# A minibinder for a Micrococcus Tat pathway signal sequence domain protein

The target was a Tat pathway signal sequence domain protein from Micrococcus, or possibly one domain of it.

Target sequence: MRMDIKKKLAALSAGAVVAGLLTAAPSAGAAPTPAGEDTPSLDAYCAEEYWTNTSVTSNIFKQSHSSYSSVSGAPGVTLTIATGRTFGVSGDITGELSGDVSAILAGVSAKAGTRVGVNYSSTNTVSGSWKVPSTYTNGGKLAIGAKRAQGTWSRQMLNKSCNVVTLRSGSFYTPWQQFYFQHYRL

Starting minibinder, 68 residues: QRISFEEFIEELRRLLKEKGYELPADLLKAMEENKDDPDKVVELVMEWMSKKKISGQKFEKLFDAFNQ

This is the structural model for those sequences.
Amino acid sequence: MRMDIKKKLAALSAGAVVAGLLTAAPSAGAAPTPAGEDTPSLDAYCAEEYWTNTSVTSNIFKQSHSSYSSVSGAPGVTLTIATGRTFGVSGDITGELSGDVSAILAGVSAKAGTRVGVNYSSTNTVSGSWKVPSTYTNGGKLAIGAKRAQGTWSRQMLNKSCNVVTLRSGSFYTPWQQFYFQHYRL
Amino acid sequence: QRISFEEFIEELRRLLKEKGYELPADLLKAMEENKDDPDKVVELVMEWMSKKKISGQKFEKLFDAFNQ
């Protein structure tokens, strides 16, 4: 996204002939120059712009904190987690200022293809059921929780010298806003 | 072994203070009314934290210690 603006500005500095009409976004008249204080022929000049990047590297299941979030049983037994109980999965974002969080969540949701939040808690409306394979001689476990989108984020800007700089960065593991079931061999 | 409700509140306040938040009086009252139901207590806190966009790995560990 921000690369488009940098390409446009680079075309201004390197091959303006091709992008001539687009070089004067908004202002020219006064441009950002206005003012006539600086002559545009001396230094690169860019309007400052900010954005948030996100990269989702995995989506990993986390069992709910609730005491009823799992059930175990012997080989051959069907395990069931019923509807109607409340479950919750926490998450984390590191390195952020409080004002970063909404943009991080929006970017993560777009990349994960589903809405994420800093936490997820809700009443479960879908039952889960799983038959423990007979080969699991020590039994099995069925758990309810949520997948957490995990990855990294950064807040960047284009400065007046037309350089992209990173202001802050960090990681996240933010739960999807829906429950999933996972089973395990014991 | 689960930590007590009182231990949970003490640690929750400490963690929130590190992030610059105070536990609201009305939330604390609702938690106290439900102190014998750890699932409900954690639900109330997580709903509030979600609205405030508060997160942290230490909260995850605290919830596990109280609710599992």

The target's site lay mostly on strands, including Lys62, Thr86, Gly88 to Ser90, Asp92, Asn119 to Thr123 and Arg148, with a loop contributing Ser64 to Tyr68. No binder was made or tested, and all structures and binding effects were predictions. Each round applied swaps to the best design so far.

## The strand face and the binder's loop

In round 1, the Glu60Tyr variant was predicted to bind far less strongly than the starting design. Binder Glu60, on helix 4, had formed salt bridges with target Lys62 and Arg148. The variant had no reliable pose, plausibly because neutral tyrosine could not pair with those charges.

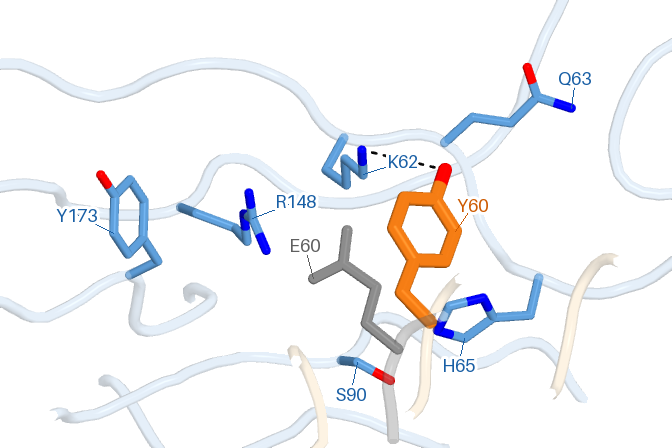
Glu60Tyr near target Lys62 and Arg148, with the old side chain gray, the new one orange and target residues blue. Throughout, dashed lines are the polar contacts of just the one model drawn; the description keeps to bonds found in a majority of the models.

With Ser55Thr/Gly56Lys installed in round 2, the design was expected to be a far inferior binder. In the binder's loop, Ser55 had hydrogen-bonded to the target's Ile93 backbone, and the Gly56 backbone to target Asp92. No dependable placement emerged. Added bulk or the loss of glycine's flexibility may have disturbed the loop.

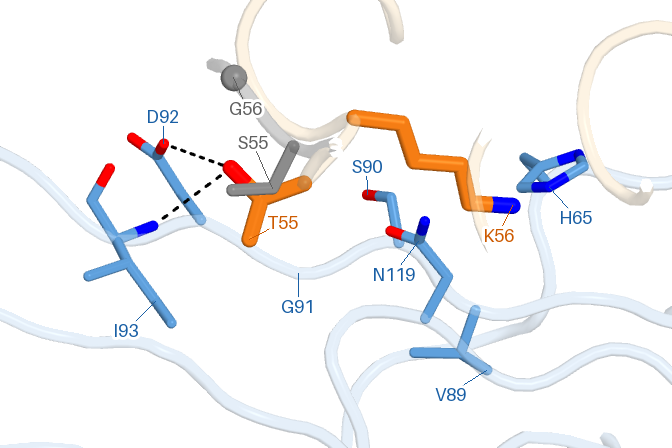
Ser55Thr/Gly56Lys with target Gly91, Asp92 and Ile93.

Round 3 changed the binder by Met46Leu/Gly56Tyr/Gln68Tyr, and predicted binding was impaired. Binder Met46 had rested against target His65, Gly88, Val89, Ser90 and Asn119. In a shifted pose, the new Tyr56 occupied that patch and Leu46 met target Ser121, while binder position 68 stayed peripheral. Tyr56 may have been a poor substitute for methionine on this surface.

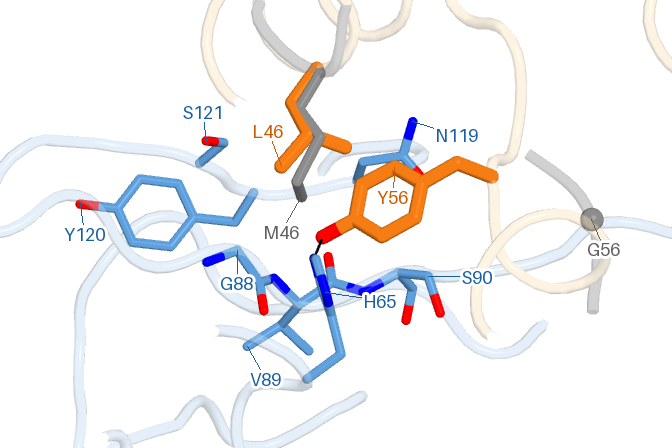
Gly56Tyr and Met46Leu with target His65, Asn119 and Ser121, the old binder superimposed on the new pose.

The binder bearing Glu43Asp/Met46Arg/Lys53Asp, in round 4, was modelled to engage far less tightly. The original residues had touched target Thr86, the patch around Val89, and Val101, respectively. The variant could not be placed with confidence. Burying arginine's charge was one possible cause.

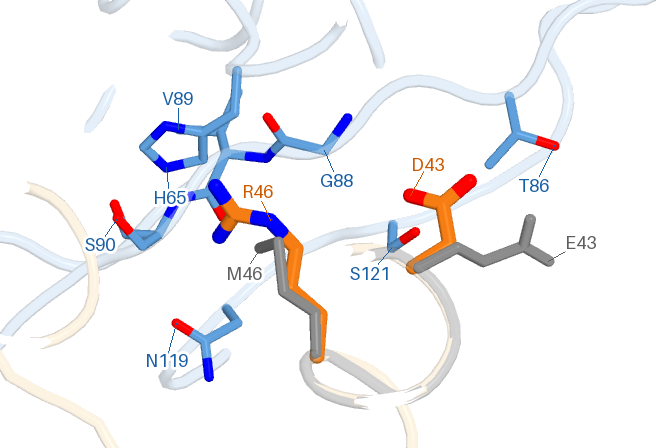
Met46Arg and Glu43Asp overlaid on the earlier pose, with target Thr86 and Val89.

A quick pass on Ser55His/Gly56Lys in round 5 showed a large drop in predicted binding. No clear pose remained to support the loop's bonds to target Asp92 and Ile93. Sharing Gly56Lys with round 2 made lysine a suspect, though it was never tried alone.

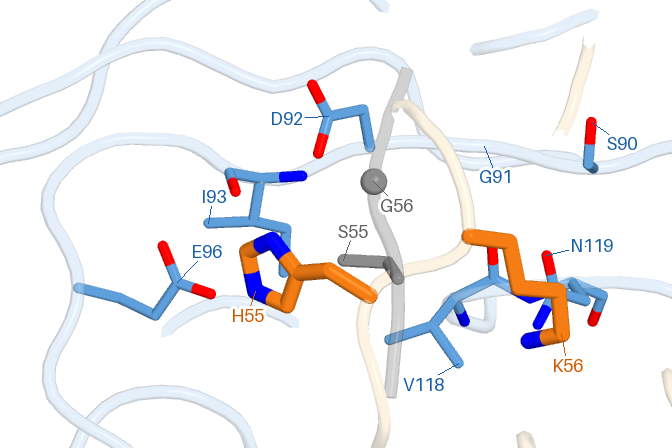
Ser55His/Gly56Lys overlaid on the earlier pose, with target Asp92 and Ile93.

In round 6, the Ser50Tyr variant seemed, by prediction, to bind far more weakly. Binder Ser50 had only grazed target Val118 and Asn119. The variant's placement was uncertain, but there may have been too little room for an aromatic ring.

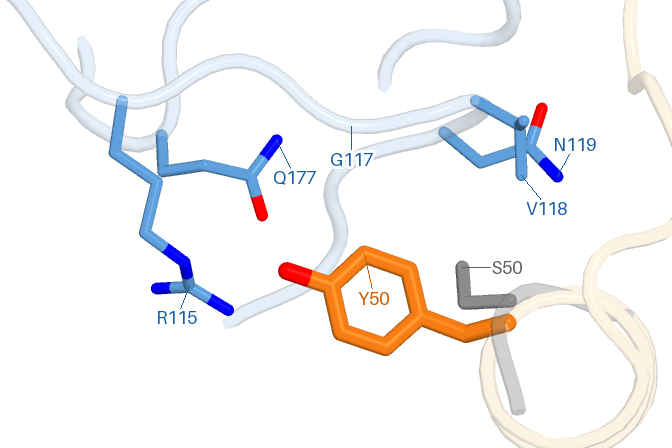
Ser50Tyr overlaid on the earlier pose, with target Val118 and Asn119.

With Ile54Asn installed, round 7 gave a much poorer predicted binder. Binder Ile54 had bonded to target Asn119 through its backbone, so the contacts did not explain why a side-chain swap left no credible pose. Perhaps hydrophobic isoleucine helped hold the loop in shape.

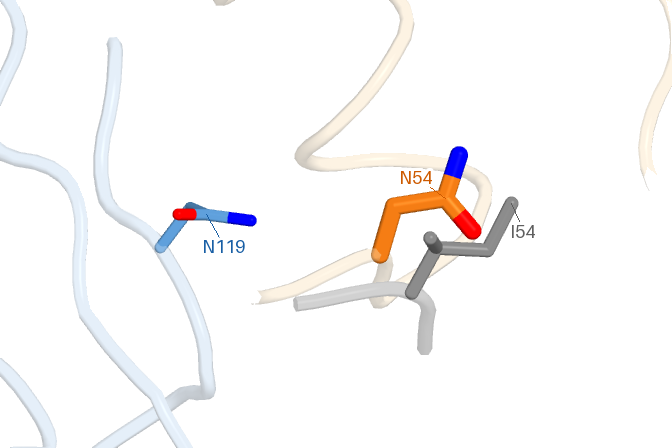
Ile54Asn with target Asn119.

Round 8 introduced Glu60Arg, and what followed was a severe impairment of computed binding. The swap put a positive charge where glutamate had paired with target Lys62 and Arg148. No trustworthy pose resulted, consistent with repulsion replacing attraction.

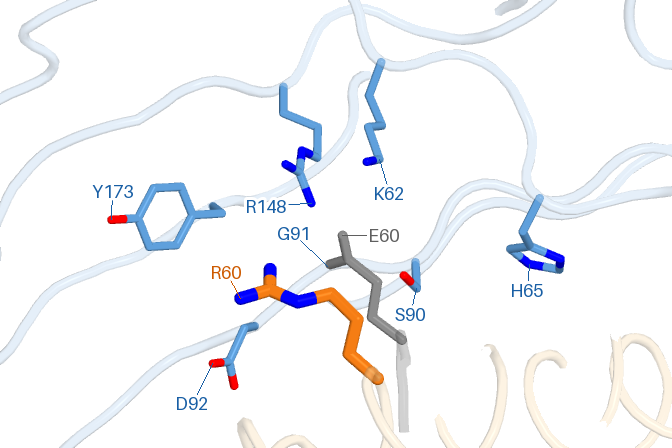
Glu60Arg with target Lys62, Ser90 and Arg148.

The binder bearing Met46Arg/Ile54Val, in round 9, was predicted to hold the target much less tightly. Its pose was unresolved. Arginine again replaced the methionine that had lain across target Gly88 to Ser90, though shortening binder Ile54 could also have contributed.

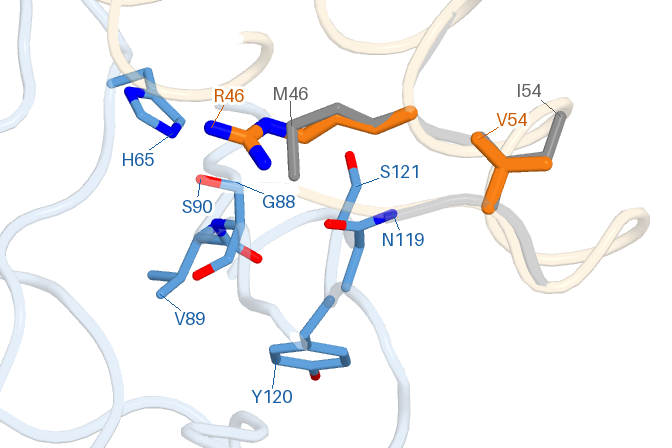
Met46Arg/Ile54Val overlaid on the earlier pose, with target Val89 and Asn119.

A quick pass on Gln57Met in round 10 predicted about the same binding. Binder Met57 kept the backbone hydrogen bond to target Asp92 and added packing against it, suggesting that the backbone mattered more than the side chain. The swap was not kept.

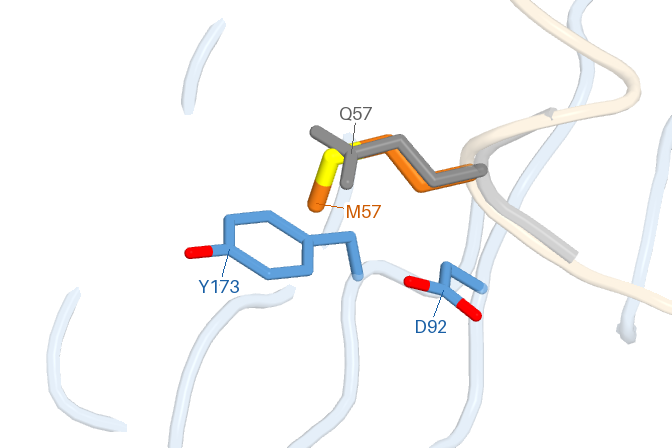
Gln57Met with target Asp92 and Tyr173.

In round 11, the Asp39Met/Met46Thr/Gln57His variant was computed to bind far less strongly than the starting design, still the best design so far. No convincing pose emerged. Methionine could not reproduce binder Asp39's hydrogen bonds to target Ser67, and threonine lacked Met46's reach; either might have mattered.

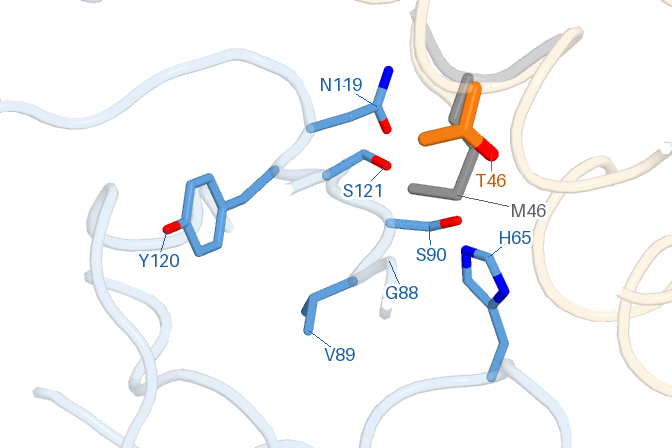
Met46Thr with target His65, Val89 and Asn119.

## The binder's tail and helix 3

With Asn67Asp installed in round 12, the design was predicted to be a superior binder and became the best design so far. Binder Asn67 had bonded to the target's His65 backbone and leaned on target Ser66, whereas aspartate only brushed that loop. Elsewhere, the binder's Gly56 and Gln57 gained backbone bonds to target Ser90, Asn119 and Gly91, while its Asp39 and Ser55 lost some contacts. The benefit may therefore have been indirect.

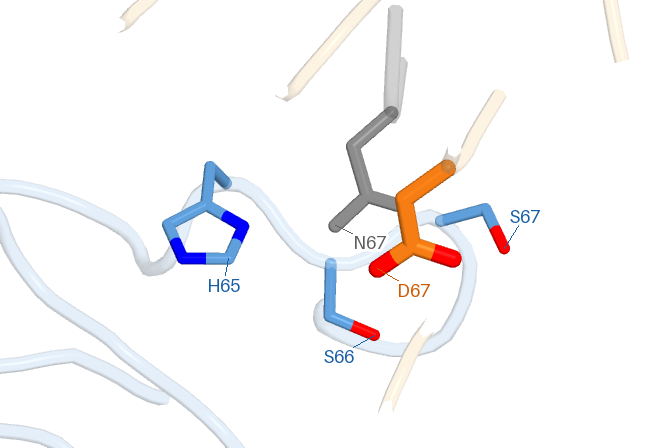
Asn67Asp with target His65, Ser66 and Ser67.

Round 13 changed that design by Ser50Tyr/Asp64Thr, and expected binding fell sharply. Binder Ser50 had by now been hydrogen-bonding to target Asn119, while binder Asp64 scarcely reached target His65. The variant lacked a reliable pose, and round 6 pointed to tyrosine as the likelier cause.

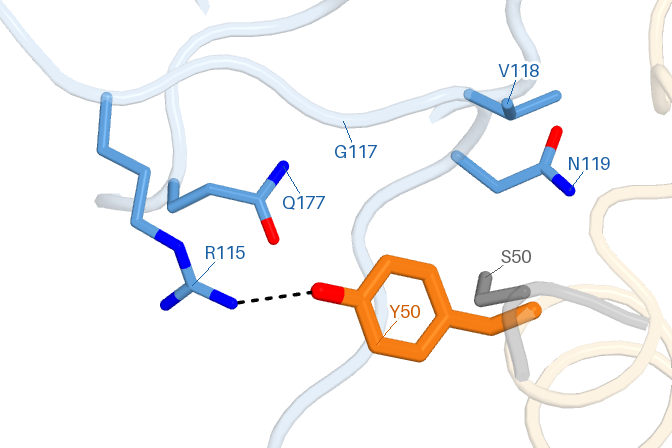
Ser50Tyr with target Val118 and Asn119.

The binder bearing Tyr21Phe/Trp48Tyr/Lys53Gly, in round 14, was modelled to engage more tightly, and all three swaps were carried forward. Neither aromatic position touched the target steadily, before or after. Glycine gave up lysine's packing against target Val101, while binder Asp39 and Glu43 gained packing against target Ser66 and Ser121, respectively. A freer loop or altered internal packing might have helped, but no swap was isolated.

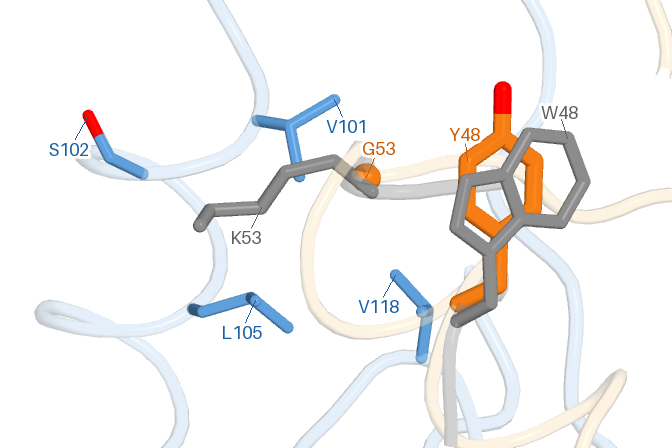
Lys53Gly and Trp48Tyr with target Val101 and Val118.

## Polar contacts across the strands

A quick pass on Glu43Gln/Ser55Lys/Glu60Ala in round 15 predicted much weaker binding. The pose shifted, with binder Gln43 hydrogen-bonding to target Thr86 and binder Lys55 forming a salt bridge with target Glu96. Alanine lost the bridges to target Lys62 and Arg148, which may have outweighed those gains.

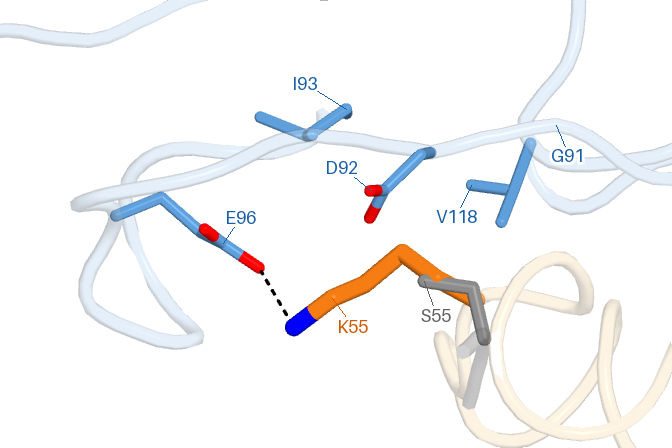
Ser55Lys with target Asp92 and Glu96, the old binder superimposed on the new pose.

In round 16, the Glu47Lys/Met49Gln variant was predicted to bind more strongly and became the best design so far. Binder Met49 had hardly reached target Asn119, but glutamine's amide hydrogen-bonded to it. Binder Lys47 just skimmed target Ser121, where glutamate had made no steady contact. The new bond offered a plausible explanation, although the swaps were only tried together.

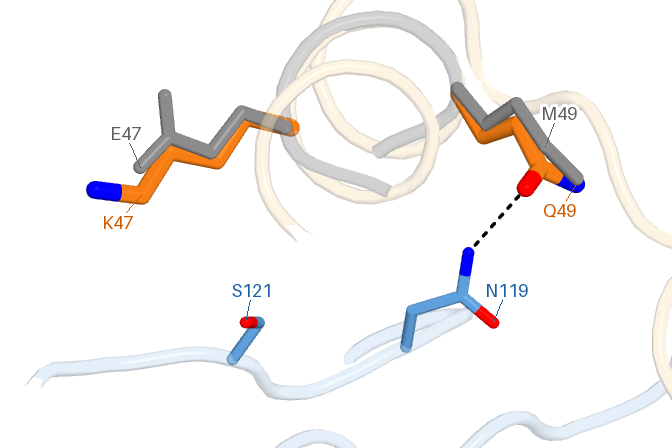
Met49Gln and Glu47Lys with target Asn119 and Ser121.

With Asp39Pro/Glu43Asp/Glu60Trp installed, round 17 gave an inferior predicted binder. Proline lost the hydrogen bond to target Ser66, while binder Asp43 made one to target Ser121. Tryptophan lay against target Lys62, His65 and Ser90, but that packing may not have compensated for glutamate's salt bridges.

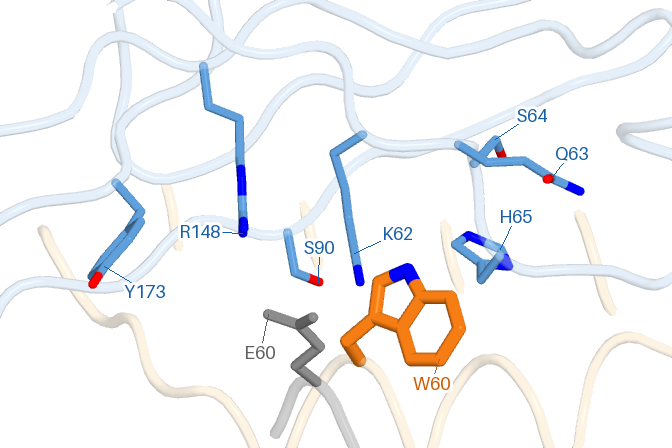
Glu60Trp with target Lys62, His65, Ser90 and Arg148.

Round 18 changed the binder by Glu60Arg/Asp67Ile, and predicted binding was greatly impaired. Isoleucine extended aspartate's packing from target His65 to Ser66 and Ser67. Arginine still touched target Ser90 but lost the salt bridges and sat near the like charge of target Arg148, the likelier problem given round 8.

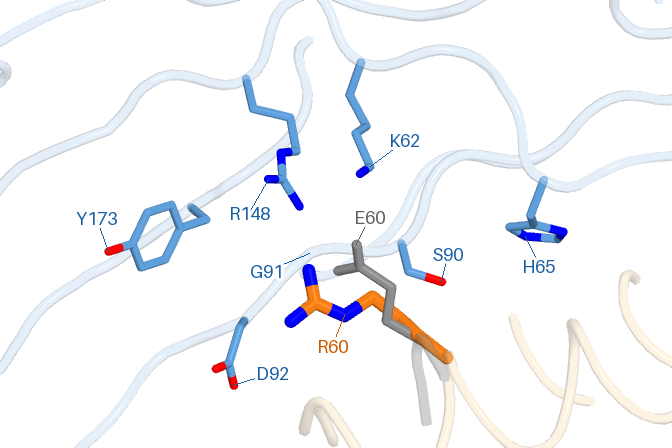
Glu60Arg with target Lys62, Ser90 and Arg148.

## The whole interface

The overall best was the round 16 design, carrying Tyr21Phe/Glu47Lys/Trp48Tyr/Met49Gln/Lys53Gly/Asn67Asp. It was predicted to bind far better than the start, with a confidently modelled interface.

Final sequence: QRISFEEFIEELRRLLKEKGFELPADLLKAMEENKDDPDKVVELVMKYQSKKGISGQKFEKLFDAFDQ

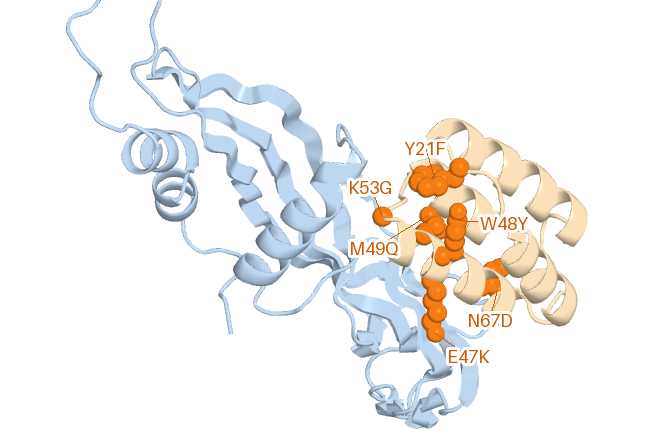
The final complex, with the target pale blue, the binder pale orange and side chains that differ from the start as orange spheres.

The predictions most clearly favored glutamate at binder position 60, facing target Lys62 and Arg148. They also favored methionine at 46, lying across the strands, and a loop with Ile54, Ser55 and Gly56, the latter two bonding to target Ile93 and Asp92. The evidence for positions 46, 55 and 56 came only from combined swaps.

Around that core, the favored binder offered mostly polar partners: Asp39 for target Ser66, Glu43 for target Thr86 and Ser121, and Gln49 for target Asn119. The binder's Phe63, Asp64, Asp67 and Gln68 gathered around target His65, with aspartate preferred to asparagine at 67.

On the binder, the predictions argued against a neutral or positive residue at 60, tyrosine in place of the small Ser50, and asparagine at 54. Less conclusively, they disfavored replacing Met46 or adding bulk at 55 and 56.